# Fitting a nanobody to the Veg protein

The site on the clostridial Veg protein poses a mixed chemical problem. Hydrophobic side chains lie among charged and polar ones, spread over helices, strands and loops, and any polar group that a binder strips of water needs a new partner.

Target sequence: MATENTLLRIRKSIEPYVGQKVRVRANRGRKKTFEKEGILEKVYPSIFVIRVEESPDFVRRISYSYSDILTETVQLTLCQKEKSGSK

Starting nanobody: QVQLQESGGGLVQPGGSLRLSCAASGFTFDDYNMYWVRQAPEKGLEWVSTIRPITGRTYYKDSVKGRFTVSRDNAKNTLYLQMNSLKPEDAAQYYCAKGHGYLPPENPSTLSRGQGTQVTVSS

Co-folded model of the target and the binder:
Amino acid sequence: MATENTLLRIRKSIEPYVGQKVRVRANRGRKKTFEKEGILEKVYPSIFVIRVEESPDFVRRISYSYSDILTETVQLTLCQKEKSGSK
Amino acid sequence: QVQLQESGGGLVQPGGSLRLSCAASGFTFDDYNMYWVRQAPEKGLEWVSTIRPITGRTYYKDSVKGRFTVSRDNAKNTLYLQMNSLKPEDAAQYYCAKGHGYLPPENPSTLSRGQGTQVTVSS
């Protein structure tokens, strides 16, 4: 069961990654799945915002709740670069 | 500072069992995804299992489903991997890895991990 403390813990866990590239996978019902890369642009008390570049000239902002993360209705994955160099 | 120490590896016969442990310190264990990853000789690092904080939901690589069980004891800051029905292809150095809170990485090789514990499977 999600509590206010639980959702705050989720916010705190993603807040340090504001500005970083993430992959978003979201179910939109009836087997429709949204999956795009974007920037974790901002976190607010109840929601967070992902900025998605649809084309070079068109940017869309999408908001989700922290409960969407908890229930995995939205799956947010950090897109980290590998260390430079050959290994 | 984050510290992870794996233990419980060893030599077993095919079909045998091992239980790995990972003692964690230096962070609020309860708040983080925890991972098991492994590396066999001349192979890259391979994701094995994930356990989420809060809900405790678990995920497994297809080849280990039904044989491996990940668990955590938040009171002891300890992550476990119960490995049953071990196969020669499971032989590897096993690492415990700390995630980014509730935000899983795309590439688990970027995570902090311990020194690992060796699992050897031979007849």
């Amino acid at each position: 069961m999600a509590t206010e403390n639980t959702l705050l813990r989720i916010r705190k866990s993603i807040e340090p990654y504001v500005g970083q590239k993430v992959r978003v996978r979201a179910n939109r019902g009836r087997k429709k799945t949204f999956e795009k890369e974007g920037i974790l642009e901002k976190v607010y008390p109840s929601i967070f915002v992902i900025r998605v570049e649809e084309s070079p000239d068109f940017v869309r902002r999408i908001s989700y709740s922290y409960s969407d993360i908890l229930t995995e209705t939205v799956q947010l994955t950090l897109c980290q670069k590998e260390k430079s160099g050959s290994k | 500072q984050v510290q992870l120490q794996e233990s419980g590896g060893g030599l077993v016969q095919p079909g045998g069992s091992l239980r790995l442990s990972c003692a964690a310190s230096g962070f609020t264990f309860d708040d983080y995804n925890m991972y098991w990853v492994r590396q066999a000789p001349e192979k890259g690092l391979e994701w094995v299992s994930t356990i989420r904080p809060i809900t405790g939901r678990t995920y497994y690589k297809d080849s280990v489903k039904g044989r491996f069980t990940v668990s955590r004891d938040n009171a002891k800051n300890t992550l476990y991997l119960q490995m049953n029905s071990l196969k020669p292809e499971d032989a590897a150095q096993y690492y415990c890895a700390k995630g980014h809170g509730y935000l899983p990485p795309e590439n688990p090789s970027t995570l902090s991990r311990g020194q690992g514990t060796q699992v050897t499977v031979s007849s």

All structures and binding outcomes here come from computation, not experiment. Numbering is sequential along each chain and follows no antibody scheme. Every mutation lies in one of the nanobody's binding loops, CDR1 to CDR3, and each mutant is compared with the current lead, initially the starting design.

## 1. Phenylalanine in place of Asp31

The starting design cannot be placed reliably on the target, so Asp31, in CDR1, has no known partners. Exchanging its charge for an aromatic ring leaves predicted affinity about the same, and the placement remains uncertain.

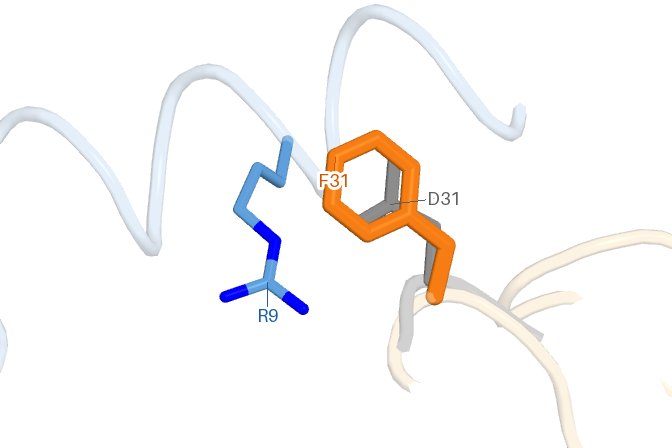
Phenylalanine (orange) replaces Asp31 (gray), shown with target Arg9 (blue). Here and below, any dashes link polar atoms that lie close in one sampled model; the description keeps to bonds found in a majority of the models.

## 2. Serine in place of Leu103

This mutation makes a hydrophobic CDR3 residue, its contacts unknown, small and polar. The mutant is a poorer predicted binder. Lost nonpolar surface may be responsible, though no dependable structure shows this.

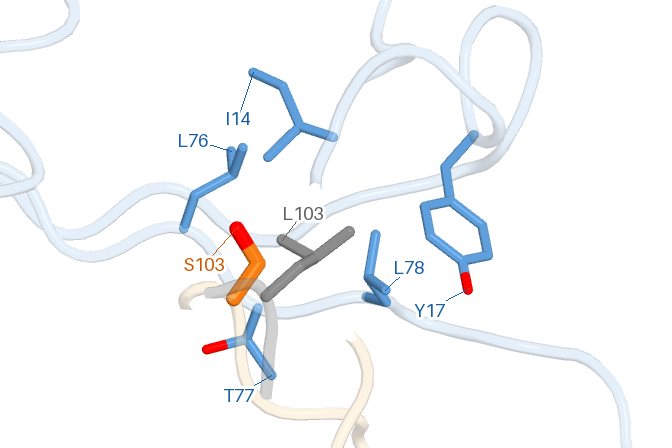
Serine replaces Leu103, shown with target Ile14, Tyr17, Leu76 and Leu78.

## 3. Asparagine in place of Arg52

In CDR2, a long cation with no assigned partner becomes a short, neutral amide. Predicted affinity is lower. Either charge or reach could matter, but the complex is too uncertain to say.

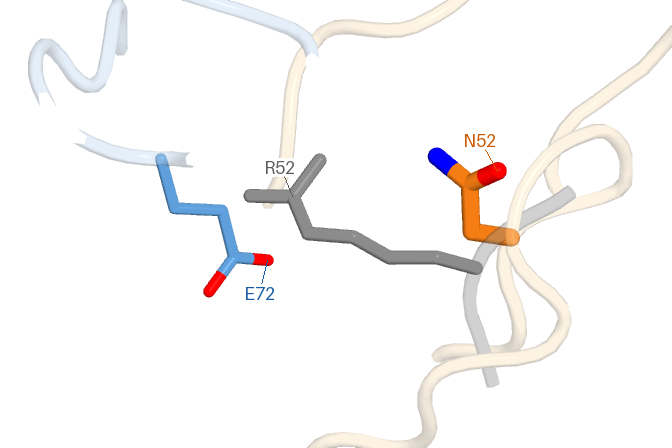
Asparagine replaces Arg52, shown with target Glu72.

## 4. Aspartate in place of Thr110

A negative charge enters CDR3 at a position whose surroundings are undefined. Predicted binding is essentially unchanged, and the starting design remains the current lead.

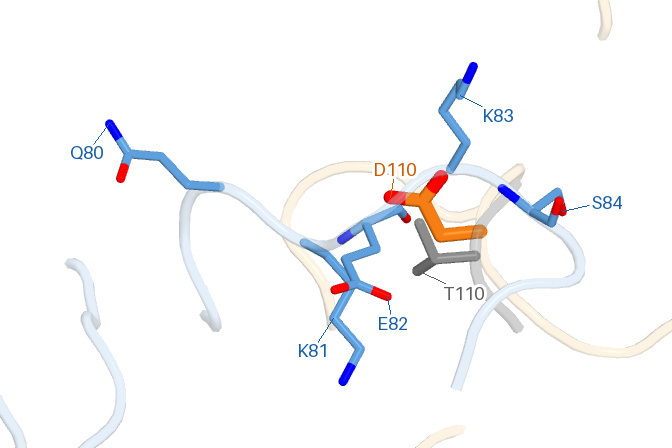
Aspartate replaces Thr110, shown with target Gln80 through Ser84.

## 5. Histidine in place of Leu103

Leu103, still without established contacts, gives way to a polar ring. The mutation is predicted to impair binding. Neither model is reliable, but setbacks with both serine and histidine suggest a preference for a hydrophobic side chain.

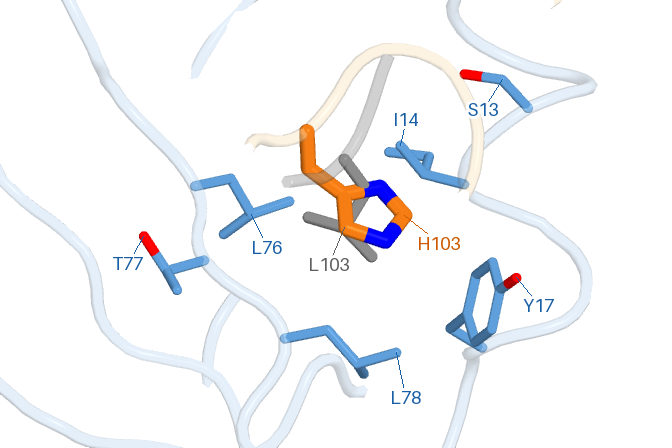
Histidine replaces Leu103, shown with target Ile14, Tyr17, Leu76 and Leu78.

## 6. Glutamate in place of Arg57

This mutation reverses the charge of a CDR2 residue whose partners are unknown. Predicted affinity is lower. An electrostatic cause is plausible, with no trustworthy contacts to confirm it.

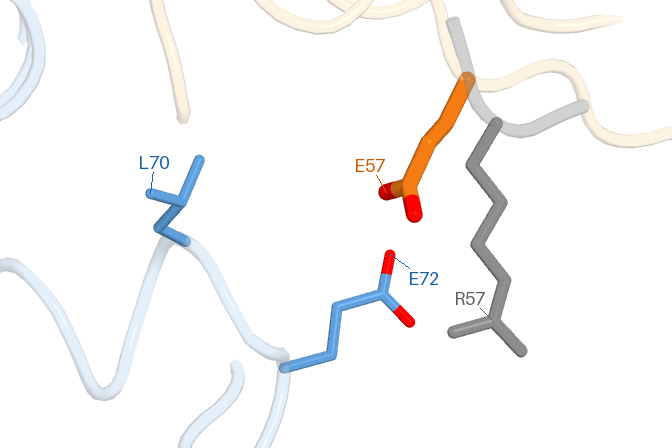
Glutamate replaces Arg57, shown with target Leu70 and Glu72.

## 7. Aspartate in place of Ile54

A branched hydrocarbon in CDR2, also unplaced, becomes a carboxylate. The result is a poorer predicted binder. Burying a charge would be costly, although the uncertain model cannot establish burial.

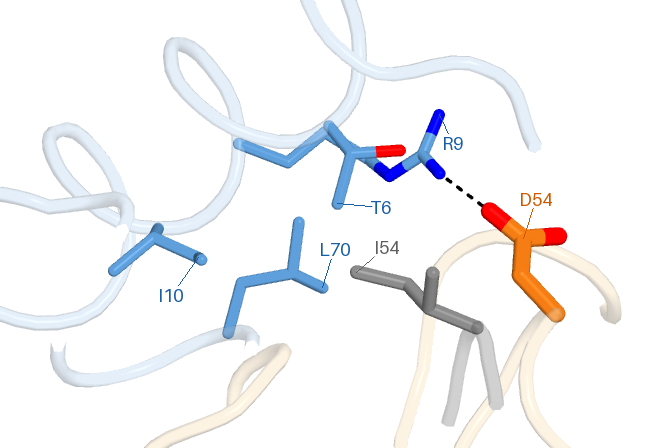
Aspartate replaces Ile54, shown with target Thr6, Arg9, Ile10 and Leu70.

## 8. Tyrosine in place of His100

His100 lies in CDR3 and has no defined contacts. With tyrosine, predicted affinity is higher, and this mutant becomes the current lead.

The nanobody now has a credible position on the target. Tyr100 rests against target Tyr17, Leu78 and Gln80, and hydrogen-bonds to that glutamine. The larger ring probably helps anchor the loop by serving nonpolar and polar neighbors together.

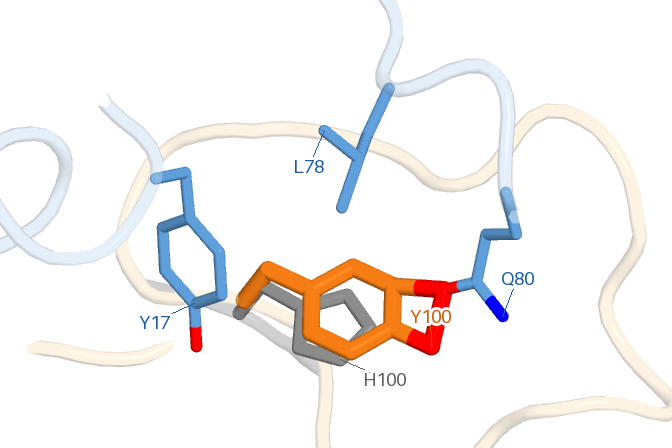
Tyrosine replaces His100, shown with target Tyr17, Leu78 and Gln80.

## 9. Phenylalanine in place of Ile54

In the current lead, Ile54 touches a helical patch formed by target Thr6, Arg9, Ile10 and Leu70. Phenylalanine is predicted to improve binding and is carried forward with Tyr100.

The ring meets the same residues. Binder Tyr102 gains a hydrogen bond to the backbone of target Leu70, while the backbone of binder Asp30 loses one to target Arg9. Fuller nonpolar coverage may explain the gain, which would also fit the poorer result with aspartate.

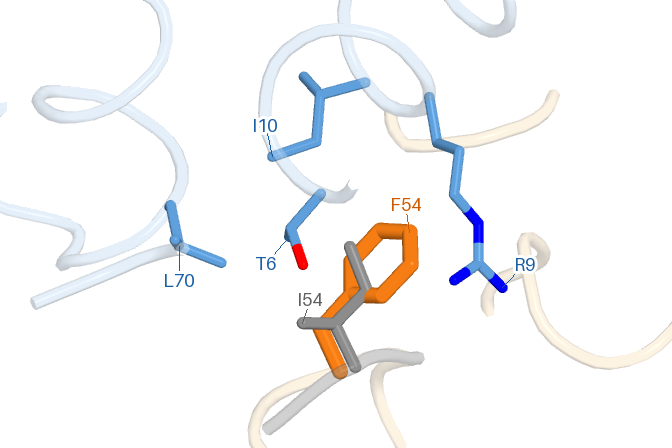
Phenylalanine replaces Ile54, shown with target Thr6, Arg9, Ile10 and Leu70.

## 10. Tryptophan in place of Glu106

Glu106, in CDR3, forms a salt bridge with target Arg23, touches target Cys79 and pairs its backbone with that of target Leu78. The tryptophan mutant is a poorer predicted binder.

The backbone bond survives, and the indole lies against target Arg23, Thr77 and Cys79. Added packing apparently fails to repay the lost salt bridge.

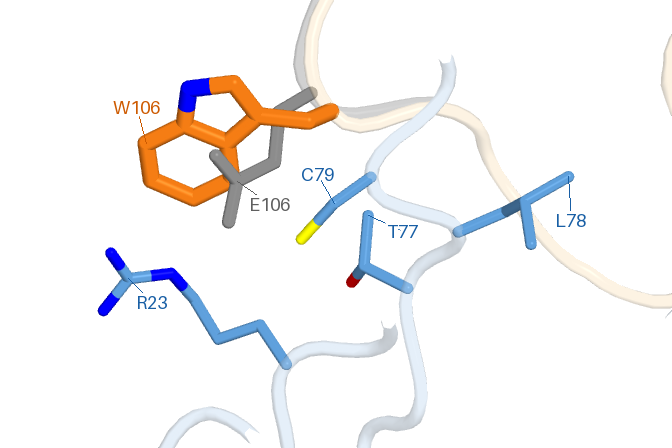
Tryptophan replaces Glu106, shown with target Arg23, Thr77, Leu78 and Cys79.

## 11. Glutamine in place of Arg52

Arg52 makes a salt bridge with target Glu72. With glutamine, predicted affinity is far lower.

The amide still hydrogen-bonds to that glutamate, but binder Phe54 and Tyr102 lose their hold on target Leu70. New hydrogen bonds from binder Asp30 and Arg57 do not compensate. Since asparagine also fares poorly, the position seems to need a long, positive side chain.

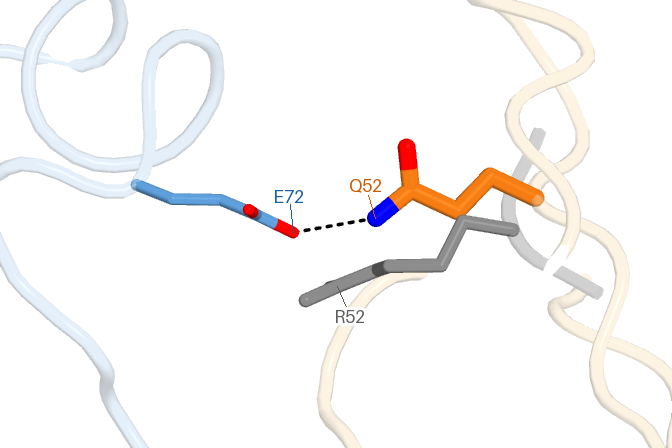
Glutamine replaces Arg52, shown with target Glu72.

## 12. Leucine in place of Gly101

Gly101, in CDR3, only grazes target Ser13. Leucine is predicted to impair binding severely, and the nanobody can no longer be placed with confidence. There may be no room for a side chain, or the loop may need glycine's backbone freedom.

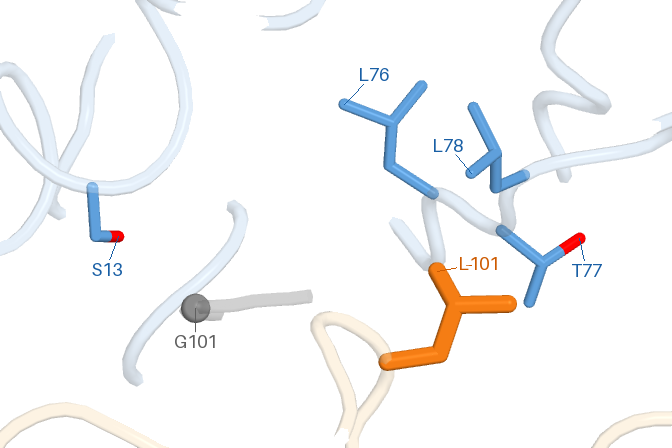
Leucine in place of Gly101 is laid onto the earlier design's pose, with target Ser13, Leu76, Thr77 and Leu78.

## 13. Arginine in place of Glu106

This mutation reverses the charge that pairs with target Arg23. Predicted affinity is about the same, so the current lead keeps glutamate.

Arg106 sits near the like charge of target Arg23 but forms a salt bridge with target Glu37, retaining the backbone bond and the contact with target Cys79. One ion pair appears to substitute for another, an option tryptophan lacks.

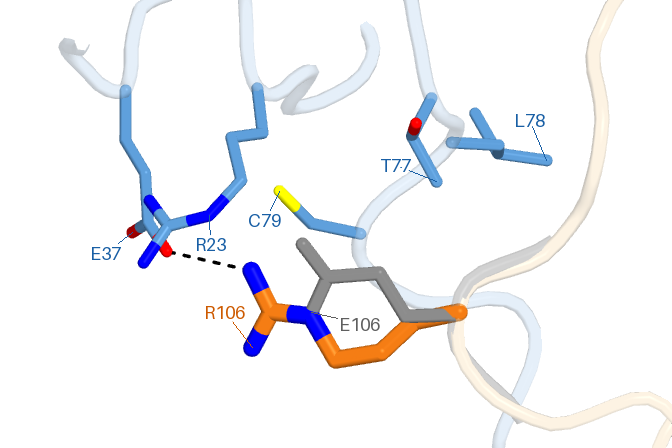
Arginine replaces Glu106, shown with target Arg23, Thr77, Leu78 and Cys79.

## 14. Asparagine in place of Tyr102

Tyr102, in CDR3, lies against target Ile10, Ile69 and Leu70 and hydrogen-bonds to that leucine's backbone. Its own backbone bonds to target Ser13. Asparagine gives a much poorer predicted binder.

Of these partners, only Ser13 and Ile69 remain, although binder Arg52 gains contacts nearby. A small amide probably cannot cover this hydrophobic patch as the ring does.

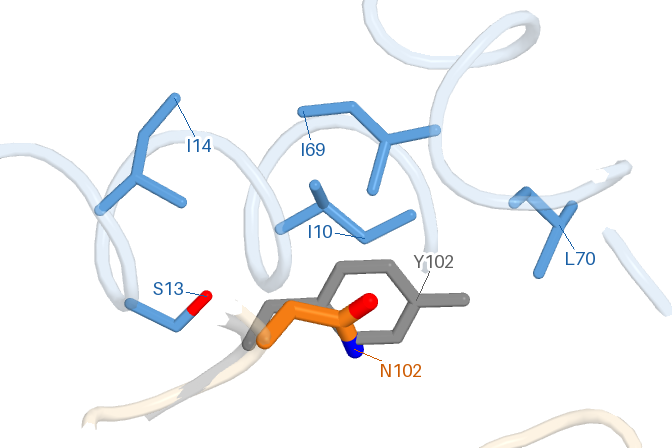
Asparagine replaces Tyr102, shown with target Ile10, Ser13, Ile69 and Leu70.

## 15. Glutamine in place of Asp31

In the current lead, Asp31 forms a salt bridge with target Arg9. Predicted affinity is far lower with glutamine.

Gln31 merely brushes target Ser13. Binder Phe54, Thr55 and Tyr102 lose interactions with target Leu70, while binder Tyr59 gains contact with target Glu72. The salt bridge likely steadies this arrangement. Phenylalanine may have been tolerated earlier because there was no settled interface to disrupt.

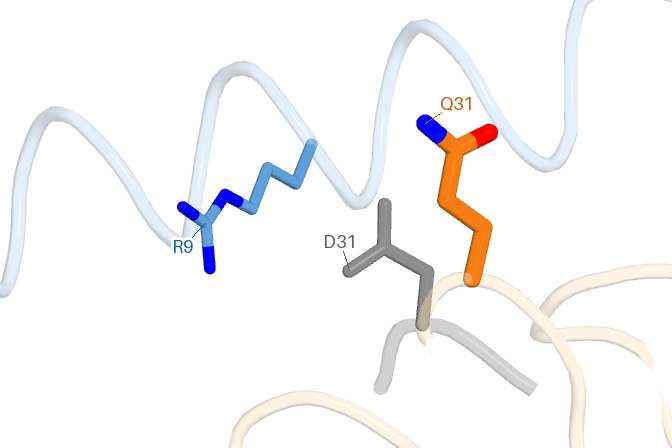
Glutamine replaces Asp31, shown with target Arg9.

## 16. Phenylalanine in place of Pro104

Pro104, in CDR3, touches target Thr77 and shares a backbone hydrogen bond with target Leu78. The mutant is a far better predicted binder and becomes the current lead.

Phe104 keeps those interactions, reaches target Gln75 and adds a backbone bond with target Leu76. Proline has no amide hydrogen to donate, so replacing it plausibly extends pairing along the target strand, though the ring's contribution cannot be separated from the backbone's. The gain comes despite binder Phe54 and Tyr102 losing interactions with target Leu70, and binder Arg57 losing its salt bridge to target Glu72.

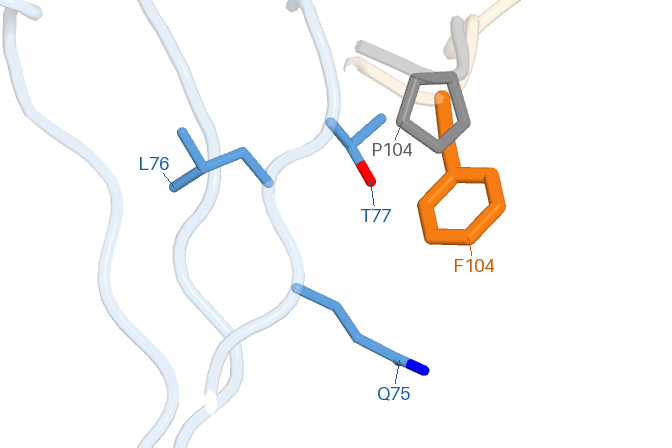
Phenylalanine replaces Pro104, shown with target Gln75, Leu76 and Thr77.

## 17. Threonine in place of Tyr100

Tyr100 contacts target Tyr17, Leu78 and Gln80. Threonine is predicted to impair binding sharply. It still touches the first two, but is apparently too short to pack against or hydrogen-bond with the glutamine.

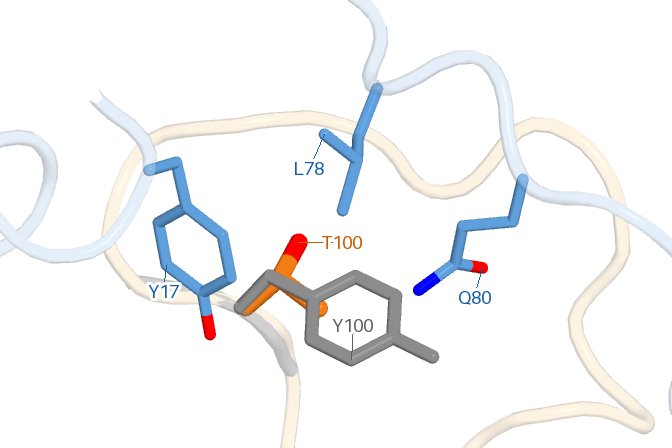
Threonine replaces Tyr100, shown with target Tyr17, Leu78 and Gln80.

## 18. Tryptophan in place of Glu106, alongside Phe104

Glu106 retains its earlier contacts, and now also lies near target Glu37 and hydrogen-bonds to the backbone of target Gln80. In this setting, tryptophan makes predicted affinity far lower.

The indole again meets target Arg23, Thr77 and Cys79, and contacts gained by binder Arg52, Arg57 and Tyr102 do not rescue it. Losing a hydrogen bond as well as the salt bridge may explain the larger penalty.

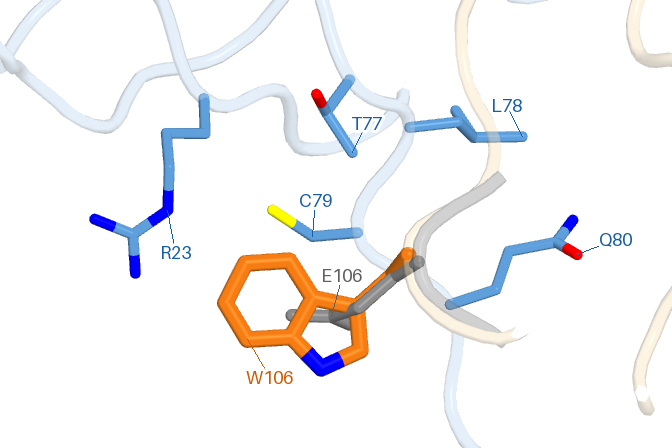
Tryptophan replaces Glu106, shown with target Arg23, Thr77, Cys79 and Gln80.

## 19. Glutamate in place of Tyr100

Here a flexible acid replaces the ring spanning target Tyr17, Leu78 and Gln80. The mutant is a poorer predicted binder.

Glu100 touches only target Tyr17, again suggesting that tyrosine's breadth matters. The contacts do not explain why glutamate costs less than threonine.

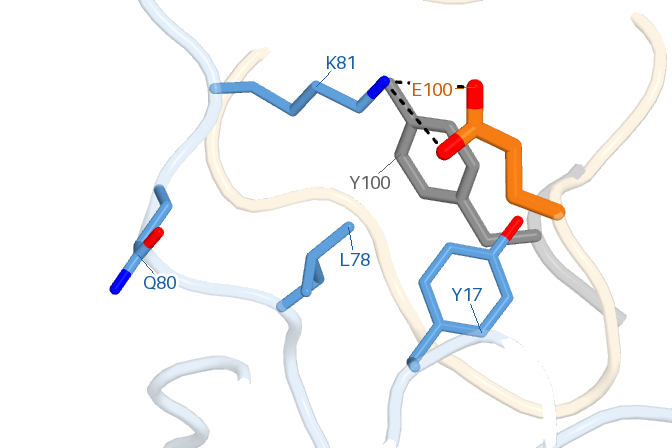
Glutamate replaces Tyr100, shown with target Tyr17, Leu78, Gln80 and Lys81.

## What this target wants from a binder

The best design carries Phe54, Tyr100 and Phe104. It is a far better predicted binder than the start, with a confidently modelled interface.

Final nanobody: QVQLQESGGGLVQPGGSLRLSCAASGFTFDDYNMYWVRQAPEKGLEWVSTIRPFTGRTYYKDSVKGRFTVSRDNAKNTLYLQMNSLKPEDAAQYYCAKGYGYLFPENPSTLSRGQGTQVTVSS

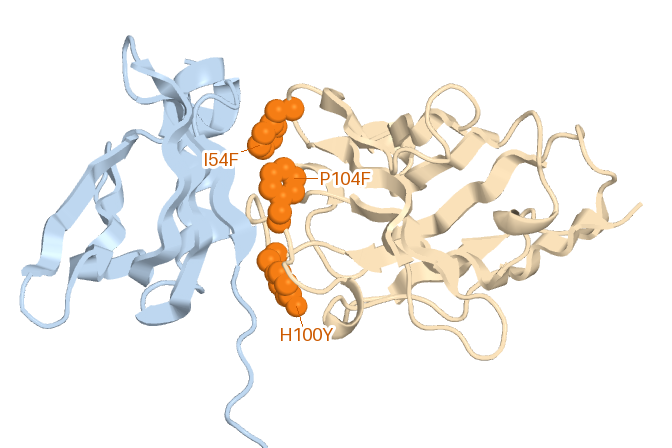
The final complex shows the target in pale blue and the binder in pale orange, with mutated side chains as orange spheres.

The predictions favor an aromatic and hydrophobic CDR3. Tyr100 spans target Tyr17, Leu78 and Gln80, Tyr102 covers target Ile10 and Ile69, and Leu103 lies against target Ile14, Tyr17, Leu76 and Leu78. Phe104 supplies both a ring and a backbone able to pair with the target strand. In CDR2, Phe54 covers target Thr6, Arg9 and Ile10.

Around this core, they favor complementary charges: binder Asp31 with target Arg9, and binder Arg52 with target Glu72, where binder Arg57 and Tyr59 also make contact. Binder position 106 accepts glutamate or arginine, each finding an opposite charge.

The models argue against neutral replacements for these salt bridges, acids at binder positions 54, 57 and 100, smaller polar residues at 100 and 102, polar residues at 103, bulk at Gly101 and proline at 104.